Q: The target is a gamma-glutamylcyclotransferase family protein from an unclassified Microbacterium.

Target: MAEDATELLFVYGLLTRTDLQLDTFGRRIETTPDVLPGYRLGYAEFDMPLVAGLTGMRRHPVAHETDDPLDKLVGDVLELTLAELDAADEYAAPGYRRIRATLESGVDAWVFVPLTPPAVGD

Starting nanobody, numbered sequentially: QVQLQESGGGLVQAGGSLRLSCAASGSIEILLKAGWYRQAPGKEREFVATITRAGKTEYADSVKGRFTISRDNAKNTVYLQMNSLKPEDTAVYYCAVRVIERGEEPTLNDYWGQGTQVTVSS

The predicted pose of the binder on its target:
């Protein structure tokens, strides 16, 4: 049982995998389905050495903010300690940054978004 | 599939109380948000109240202090306690839910009930 402050992280794919959870956190983490409004799923290529070493992937899922509240991104919430949140940051570096968002369930959670905003006009 | 069963409507004198229930059943992974809407004859459907899974509530100004929305997450049931009823509260009341459905690819869907009549006599 975690005794530190509980941090909530919304994920859309990668950290729901048991093997990645074990590699990143040293334990399995229960997930709860939820939805991030105003975002849609995309993919981008960038260098993420820890992710590439664990998954072999060079295209990474990214959440694009759209300003349209009808856009919805389905994902899962993980309950993490502060130390585990720091580990998630290392896993996501250098391609992502964290923001706070309110999910459809009413839960406030951290979300990884691309460090570089998507191109304007596309 | 998800099915909604509304109950608790009827005829009541002004100043009285009614409690509406809406039970959601079927292939529900999680019920993220639920609410009540109403439509009086000749008027557009209007928002009454919503509640998220985390318990955050929102009310129309016209019902604040008189109506209370609540939910039982274990039963996937939402309630509307309506106190101090007025003739202008007369309407068909509709339950609406936002759910993630069970399946190999969980999907986000909204469902509406068929409505229950509330009539407040003066």
């Amino acid at each position: 049982m975690a005794e530190d402050a509980t941090e909530l992280l919304f994920v859309y794919g990668l950290l729901t995998r048991t093997d990645l959870q074990l590699d990143t956190f040293g334990r399995r983490i229960e997930t709860t389905p939820d939805v991030l409004p105003g975002y849609r799923l995309g993919y981008a290529e960038f260098d993420m050495p820890l992710v590439a070493g664990l998954t072999g992937m060079r295209r990474h899922p990214v959440a694009h903010e759209t300003d349209d509240p009808l856009d919805k991104l389905v994902g899962d919430v993980l309950e993490l300690t502060l130390a585990e949140l720091d580990a998630a940051d290392e896993y996501a570096a250098p391609g992502y940054r964290r923001i706070r968002a309110t999910l459809e369930s009413g839960v406030d959670a951290w979300v990884f978004v691309p460090l570089t905003p998507p191109a304007v006009g596309d | 599939q998800v099915q909604l069963q509304e109950s608790g409507g009827g005829l009541v004198q002004a100043g009285g109380s009614l409690r509406l229930s809406c039970a959601a059943s079927g292939s529900i992974e999680i019920l993220l948000k639920a609410g009540w809407y109403r439509q009086a004859p000749g008027k557009e459907r209007e928002f009454v109240a919503t509640i998220t899974r985390a318990g955050k509530t929102e009310y129309a100004d016209s019902v604040k202090g008189r109506f209370t929305i609540s939910r039982d997450n274990a039963k996937n049931t939402v309630y509307l306690q309506m106190n101090s009823l007025k003739p202008e509260d007369t309407a068909v009341y509709y339950c609406a839910v936002r759910v993630i459905e069970r399946g190999e690819e969980p999907t986000l869907n909204d469902y509406w009930g068929q409505g229950t009549q509330v009539t407040v006599s003066s």

A: All structures and binding effects here are computed, and none has been tested experimentally.

Q: In the binder, Ala54 in CDR2 touches target Gly106 and forms a backbone hydrogen bond with Ser105, while Leu108 in CDR3 rests against target Val35 and Lys72. Does Ala54Leu with Leu108Asp bind better or worse?

A: Far worse, by prediction. The model finds no reliable placement for the binder, so contacts cannot show which change is responsible.

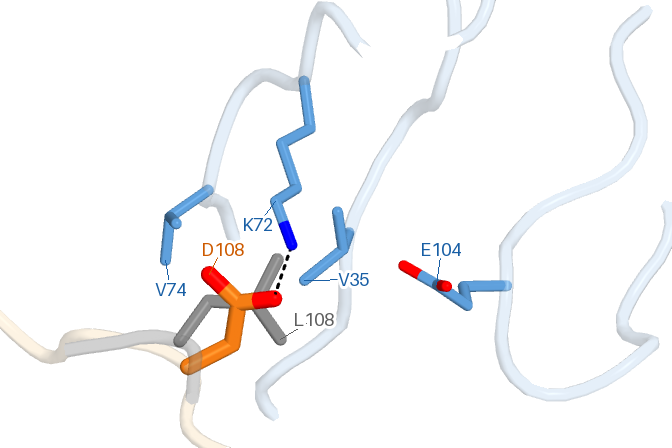
Leu108Asp near target Val35, Lys72 and Glu104, with the old side chain gray, the new one orange and target residues blue. These views use one predicted model apiece and draw its polar contacts as dashes; the text counts only contacts that most of the models share.

Q: Good or bad for binding: Pro106Arg with Leu108Ala? Unlike Leu108, binder Pro106 in CDR3 has no lasting contact.

A: Good, in the model, and this becomes the parent sequence. Arg106 forms a salt bridge with target Asp76, and Ala108 still touches target Lys72. The new charge pair may explain the gain, though neither change is tested alone.

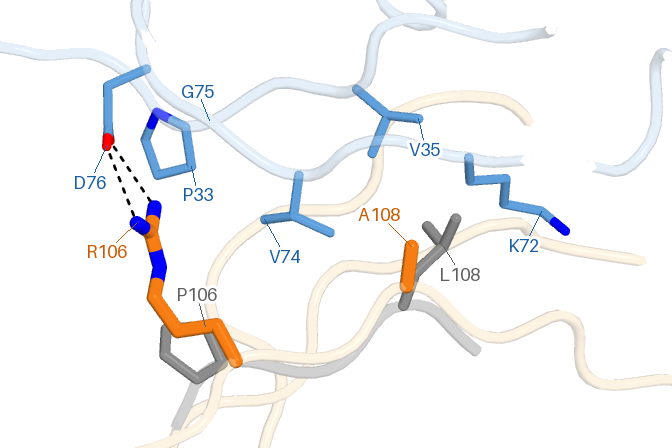
Pro106Arg and Leu108Ala near target Val35, Lys72 and Asp76.

Q: Thr52Phe alters a CDR2 residue that touches target Ser105 and Gly106 and hydrogen-bonds to the Ser105 backbone. Arg106Leu replaces the partner of target Asp76. Would skipping this pair mean missing a better binder?

A: No, predicted binding declines. Phe52 keeps both neighbors, Leu106 meets target Pro33, and binder Lys33 pairs with target Glu104. These probably cannot make up for the lost hydrogen bond and Asp76 salt bridge.

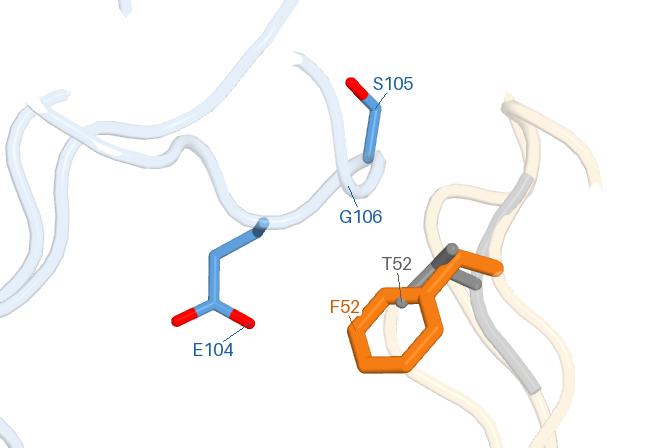
Thr52Phe beside target Glu104, Ser105 and Gly106.

Q: Binder Leu32 in CDR1 nestles against target Asp34, Val35, Glu104 and Ser105, and binder Arg53 in CDR2 bonds backbone to backbone with that serine. Would Leu32Trp with Arg53Gly give me a better binder?

A: No, a far worse one is predicted, with no dependable docked structure. Tryptophan may crowd the site, or glycine may loosen the loop.

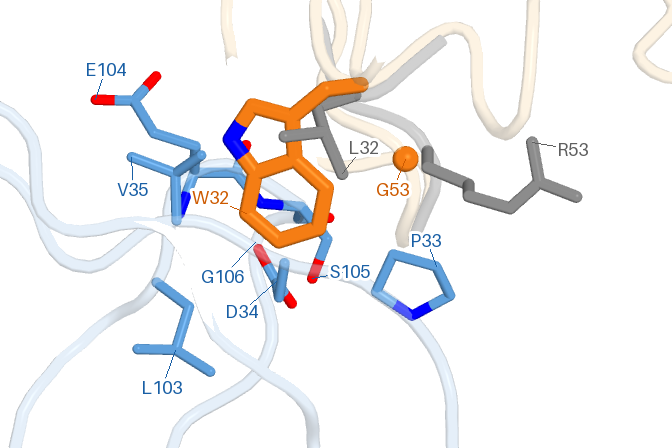
Leu32Trp and Arg53Gly laid onto the earlier design's pose, near target Asp34, Val35, Glu104 and Ser105.

Q: Binder Thr107 in CDR3 only grazes target Val74. Is Thr107Val better or worse than the parent sequence?

A: Neither; modeled binding is about the same, and the change is not kept. Valine makes no stable contact, suggesting that this position contributes little.

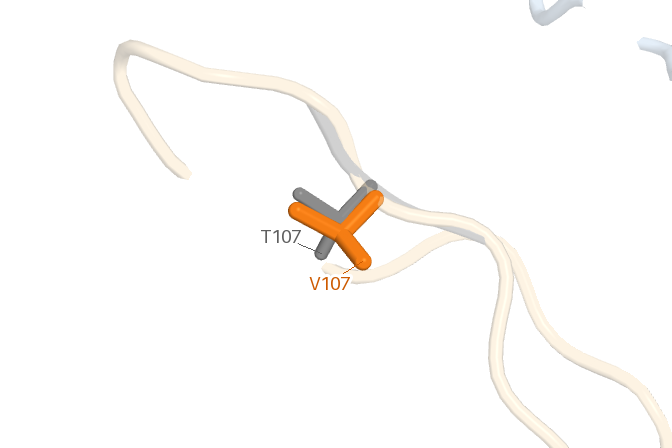
Thr107Val, with no target residue close enough to draw.

Q: Binder Glu29 and Ile30 in CDR1 both lean on target Pro33. Is Glu29Phe with Ile30Trp good or bad?

A: Bad, with a large predicted loss and no trustworthy binding position. The aromatic rings may be too bulky here, but there are no contacts to confirm that.

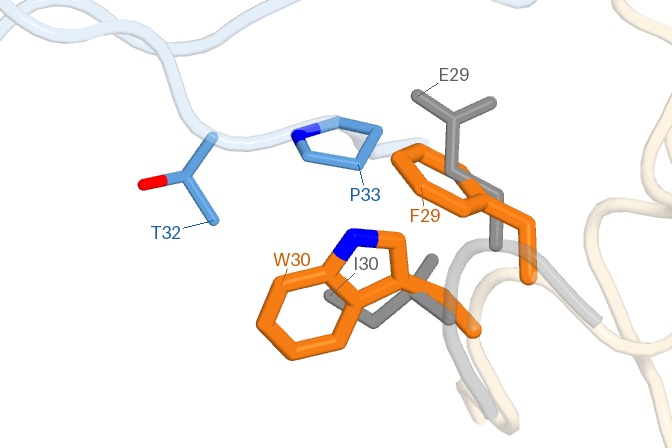
Glu29Phe and Ile30Trp near target Thr32 and Pro33.

Q: Binder Arg98 in CDR3 forms a salt bridge with target Glu104 and lies against target Lys72. Would I miss a better binder by dropping Arg98Leu?

A: Yes, keep it; it is predicted to bind better and becomes the parent sequence. Leucine touches both residues without placing a positive charge beside Lys72, which likely relieves repulsion. Binder Lys33 takes over the salt bridge with target Glu104.

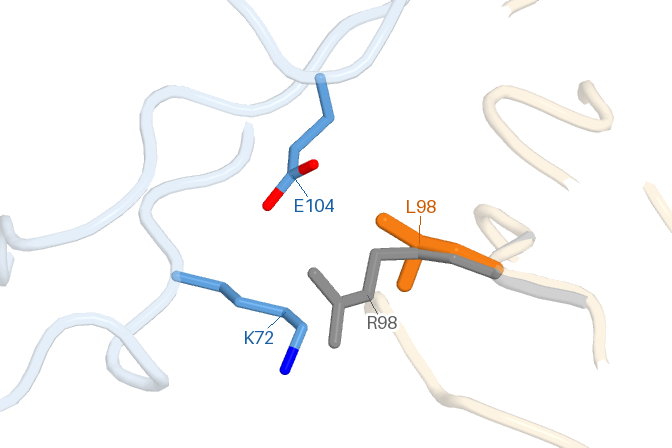
Arg98Leu beside target Lys72 and Glu104.

Q: Binder Leu32 spans the target's Val35 strand and Ser105 loop, and binder Arg53 bonds to that loop. Would ordering Leu32Phe with Arg53Ser improve on what I have?

A: No, expect a far worse binder. Phe32 misses target Val35, Ser53 has no lasting contact, and binder Thr52 loses its hydrogen bond. Together the changes seem to pull CDR2 off the loop.

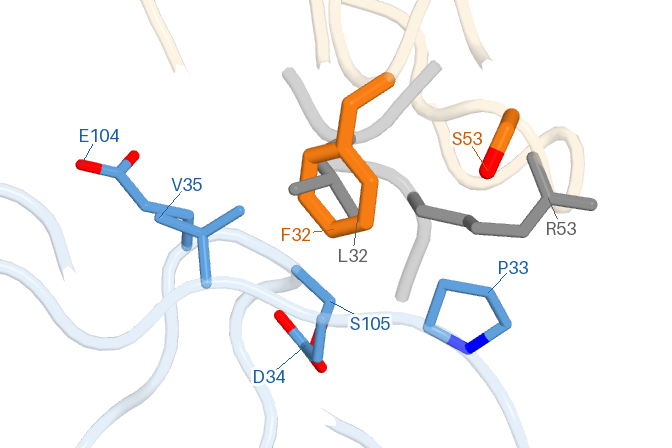
Leu32Phe and Arg53Ser near target Asp34, Val35, Glu104 and Ser105.

Q: Arg53Pro changes that same partner of target Ser105 on its own. Better or worse?

A: Worse; computed binding drops. Proline only brushes Ser105, while binder Thr52 loses its hydrogen bond and binder Lys33 its salt bridge. Proline lacks a backbone NH and restricts loop shape, either of which could spoil the pairing.

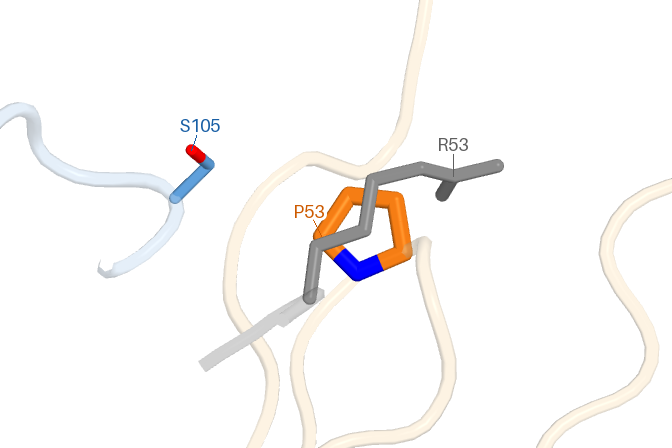
Arg53Pro beside target Ser105.

Q: Binder Asp110 in CDR3 forms a salt bridge with target Lys72. Good or bad: Asp110Thr?

A: Neither, by prediction, so the parent sequence stands. Threonine makes no persistent contact, which suggests the bridge is dispensable.

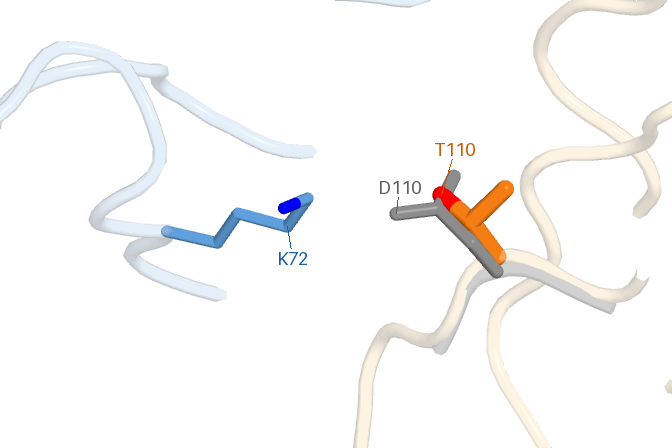
Asp110Thr near target Lys72.

Q: Binder Ala54 bonds to target Ser105 and touches Gly106. Would leaving out Ala54Val cost me a better binder?

A: No, it is expected to bind about the same, and alanine stays. Valine keeps the backbone bond and adds packing against Ser105, apparently to little effect.

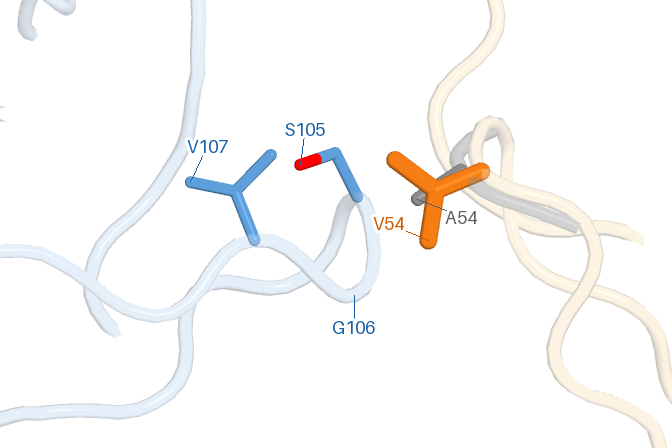
Ala54Val beside target Ser105, Gly106 and Val107.

Q: Would Glu29Met with Leu32Phe be an improvement? The first position touches target Pro33, and the second reaches from target Val35 to Ser105.

A: No, it models as a worse binder. Met29 leaves Pro33, Phe32 leaves Val35, and binder Thr52 and Arg53 lose their hydrogen bonds to Ser105. Changes in CDR1 thus seem able to unseat CDR2.

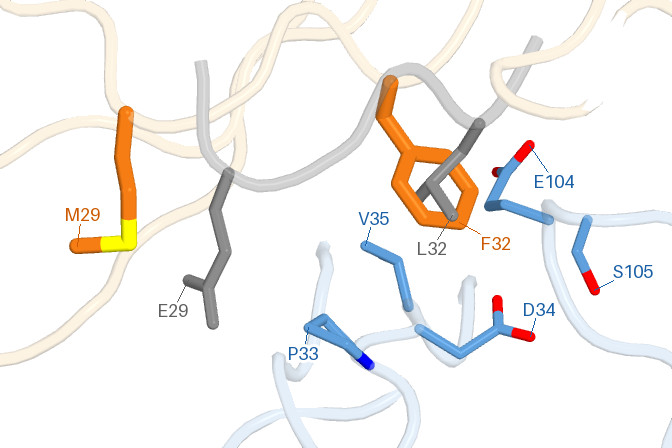
Glu29Met and Leu32Phe near target Pro33, Val35 and Ser105.

Q: With Leu98 now in the binder, its Thr107 still just skims target Val74. Is Thr107Val better or worse here?

A: Neither; predicted binding is again about the same, and threonine stays. Valine also just skims Val74, probably too lightly to matter.

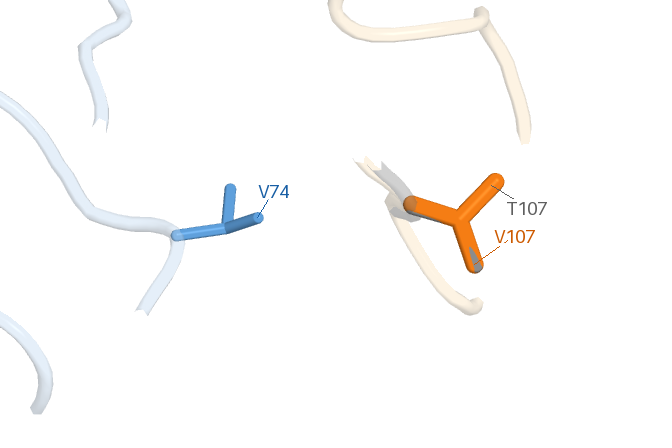
Thr107Val near target Val74.

Q: Good or bad: Glu29Leu with Leu32His, at the positions facing target Pro33 and Val35?

A: Bad; modeled binding falls sharply. Leu29 retains Pro33, and His32 hydrogen-bonds to that proline's backbone but loses Val35. A polar ring may be a poor substitute for leucine, though the two changes cannot be separated.

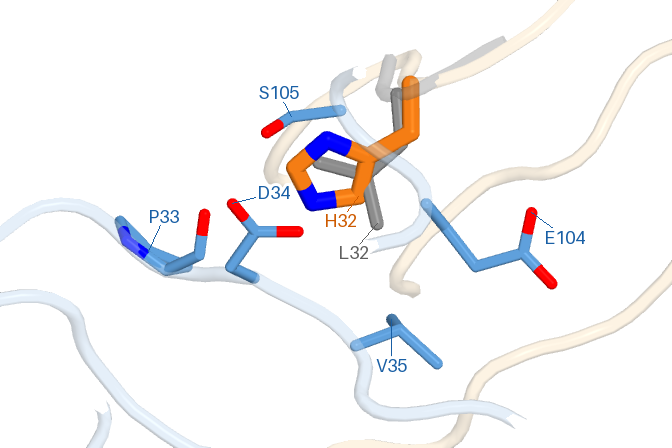
Leu32His among target Pro33, Asp34, Val35, Glu104 and Ser105.

Q: Binder Leu32 and Leu98 both touch target Glu104, and Leu98 also meets target Lys72. Would I miss a better binder without the Leu32Phe and Leu98Gln design?

A: No, drop it; predicted binding declines steeply. Gln98 loses Glu104, and binder Arg53 loses its backbone bond. Phe32 keeps all of leucine's partners this time, so losing target Val35 cannot explain every setback involving this position.

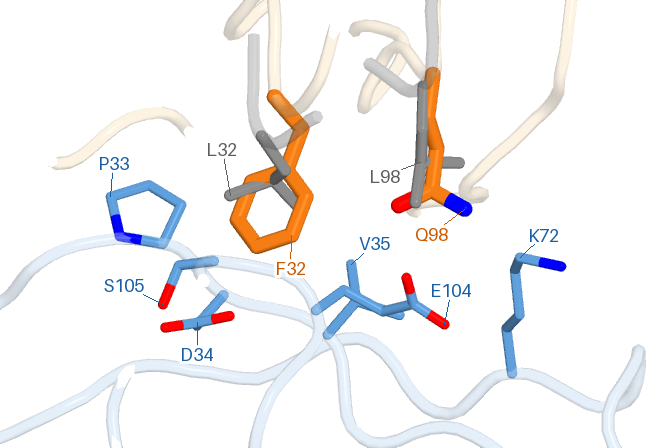
Leu32Phe and Leu98Gln near target Val35, Lys72, Glu104 and Ser105.

Q: Binder Thr52 hydrogen-bonds to target Ser105, and binder Ala108 touches target Lys72. Would ordering Thr52Gly with Ala108Phe give me a better binder?

A: No, a much worse one is expected. Phe108 adds target Val35, but Gly52 hardly reaches Ser105, and binder Leu32 slips off target Glu104 and Ser105. The missing hydroxyl, the added bulk or both may weaken the hold on that loop.

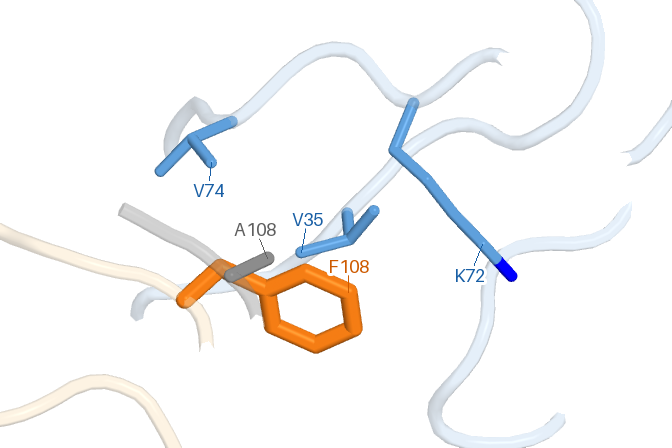
Ala108Phe near target Val35, Lys72 and Val74.

Q: Is Leu32Met alone better or worse, where leucine contacts target Asp34, Val35, Glu104 and Ser105?

A: Worse; binding drops in the model. Methionine misses Glu104, and binder Arg53 loses its backbone bond to Ser105. Both side chains are hydrophobic, so leucine's branched shape probably matters.

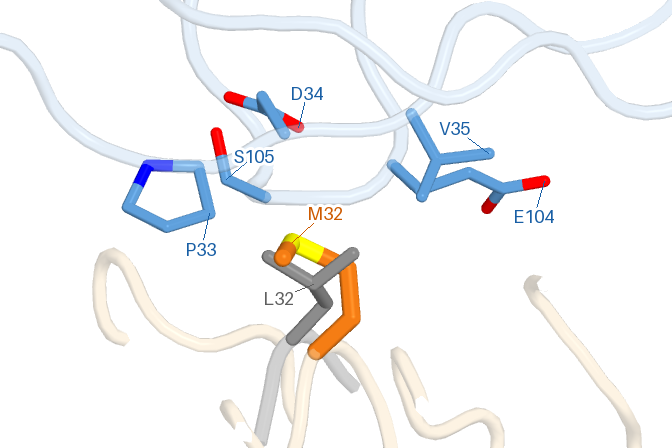
Leu32Met among target Asp34, Val35, Glu104 and Ser105.

Q: Which design is best overall?

A: The one carrying Arg98Leu, Pro106Arg and Leu108Ala. It has a confidently modeled interface and is predicted to bind far better than the start.

Sequence: QVQLQESGGGLVQAGGSLRLSCAASGSIEILLKAGWYRQAPGKEREFVATITRAGKTEYADSVKGRFTISRDNAKNTVYLQMNSLKPEDTAVYYCAVLVIERGEERTANDYWGQGTQVTVSS

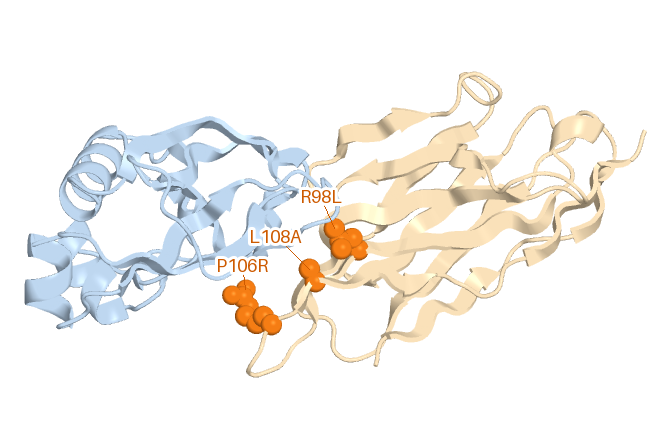
The final complex, with the target pale blue, the binder pale orange and the changed side chains as orange spheres.

Q: What does this target want from a binder?

A: The predictions favor leucine at binder position 32, bridging the target's Val35 strand and Ser105 loop. Every design replacing it fares worse, although only methionine is tested alone. They also favor a CDR2 that hydrogen-bonds to that loop through a small hydroxyl side chain at 52 and the backbone at 53 and 54, with alanine or valine at 54.

In CDR3, they favor a nonpolar residue at 98 beside target Lys72, leaving binder Lys33 to pair with target Glu104. Arginine at 106, facing target Asp76, is favored together with a small residue at 108. Binder positions 107 and 110 seem to matter little.

They argue against rings at 32, proline at 53, a positive charge at 98, paired aromatics at 29 and 30, and designs that give up the hydrogen bonds to target Ser105.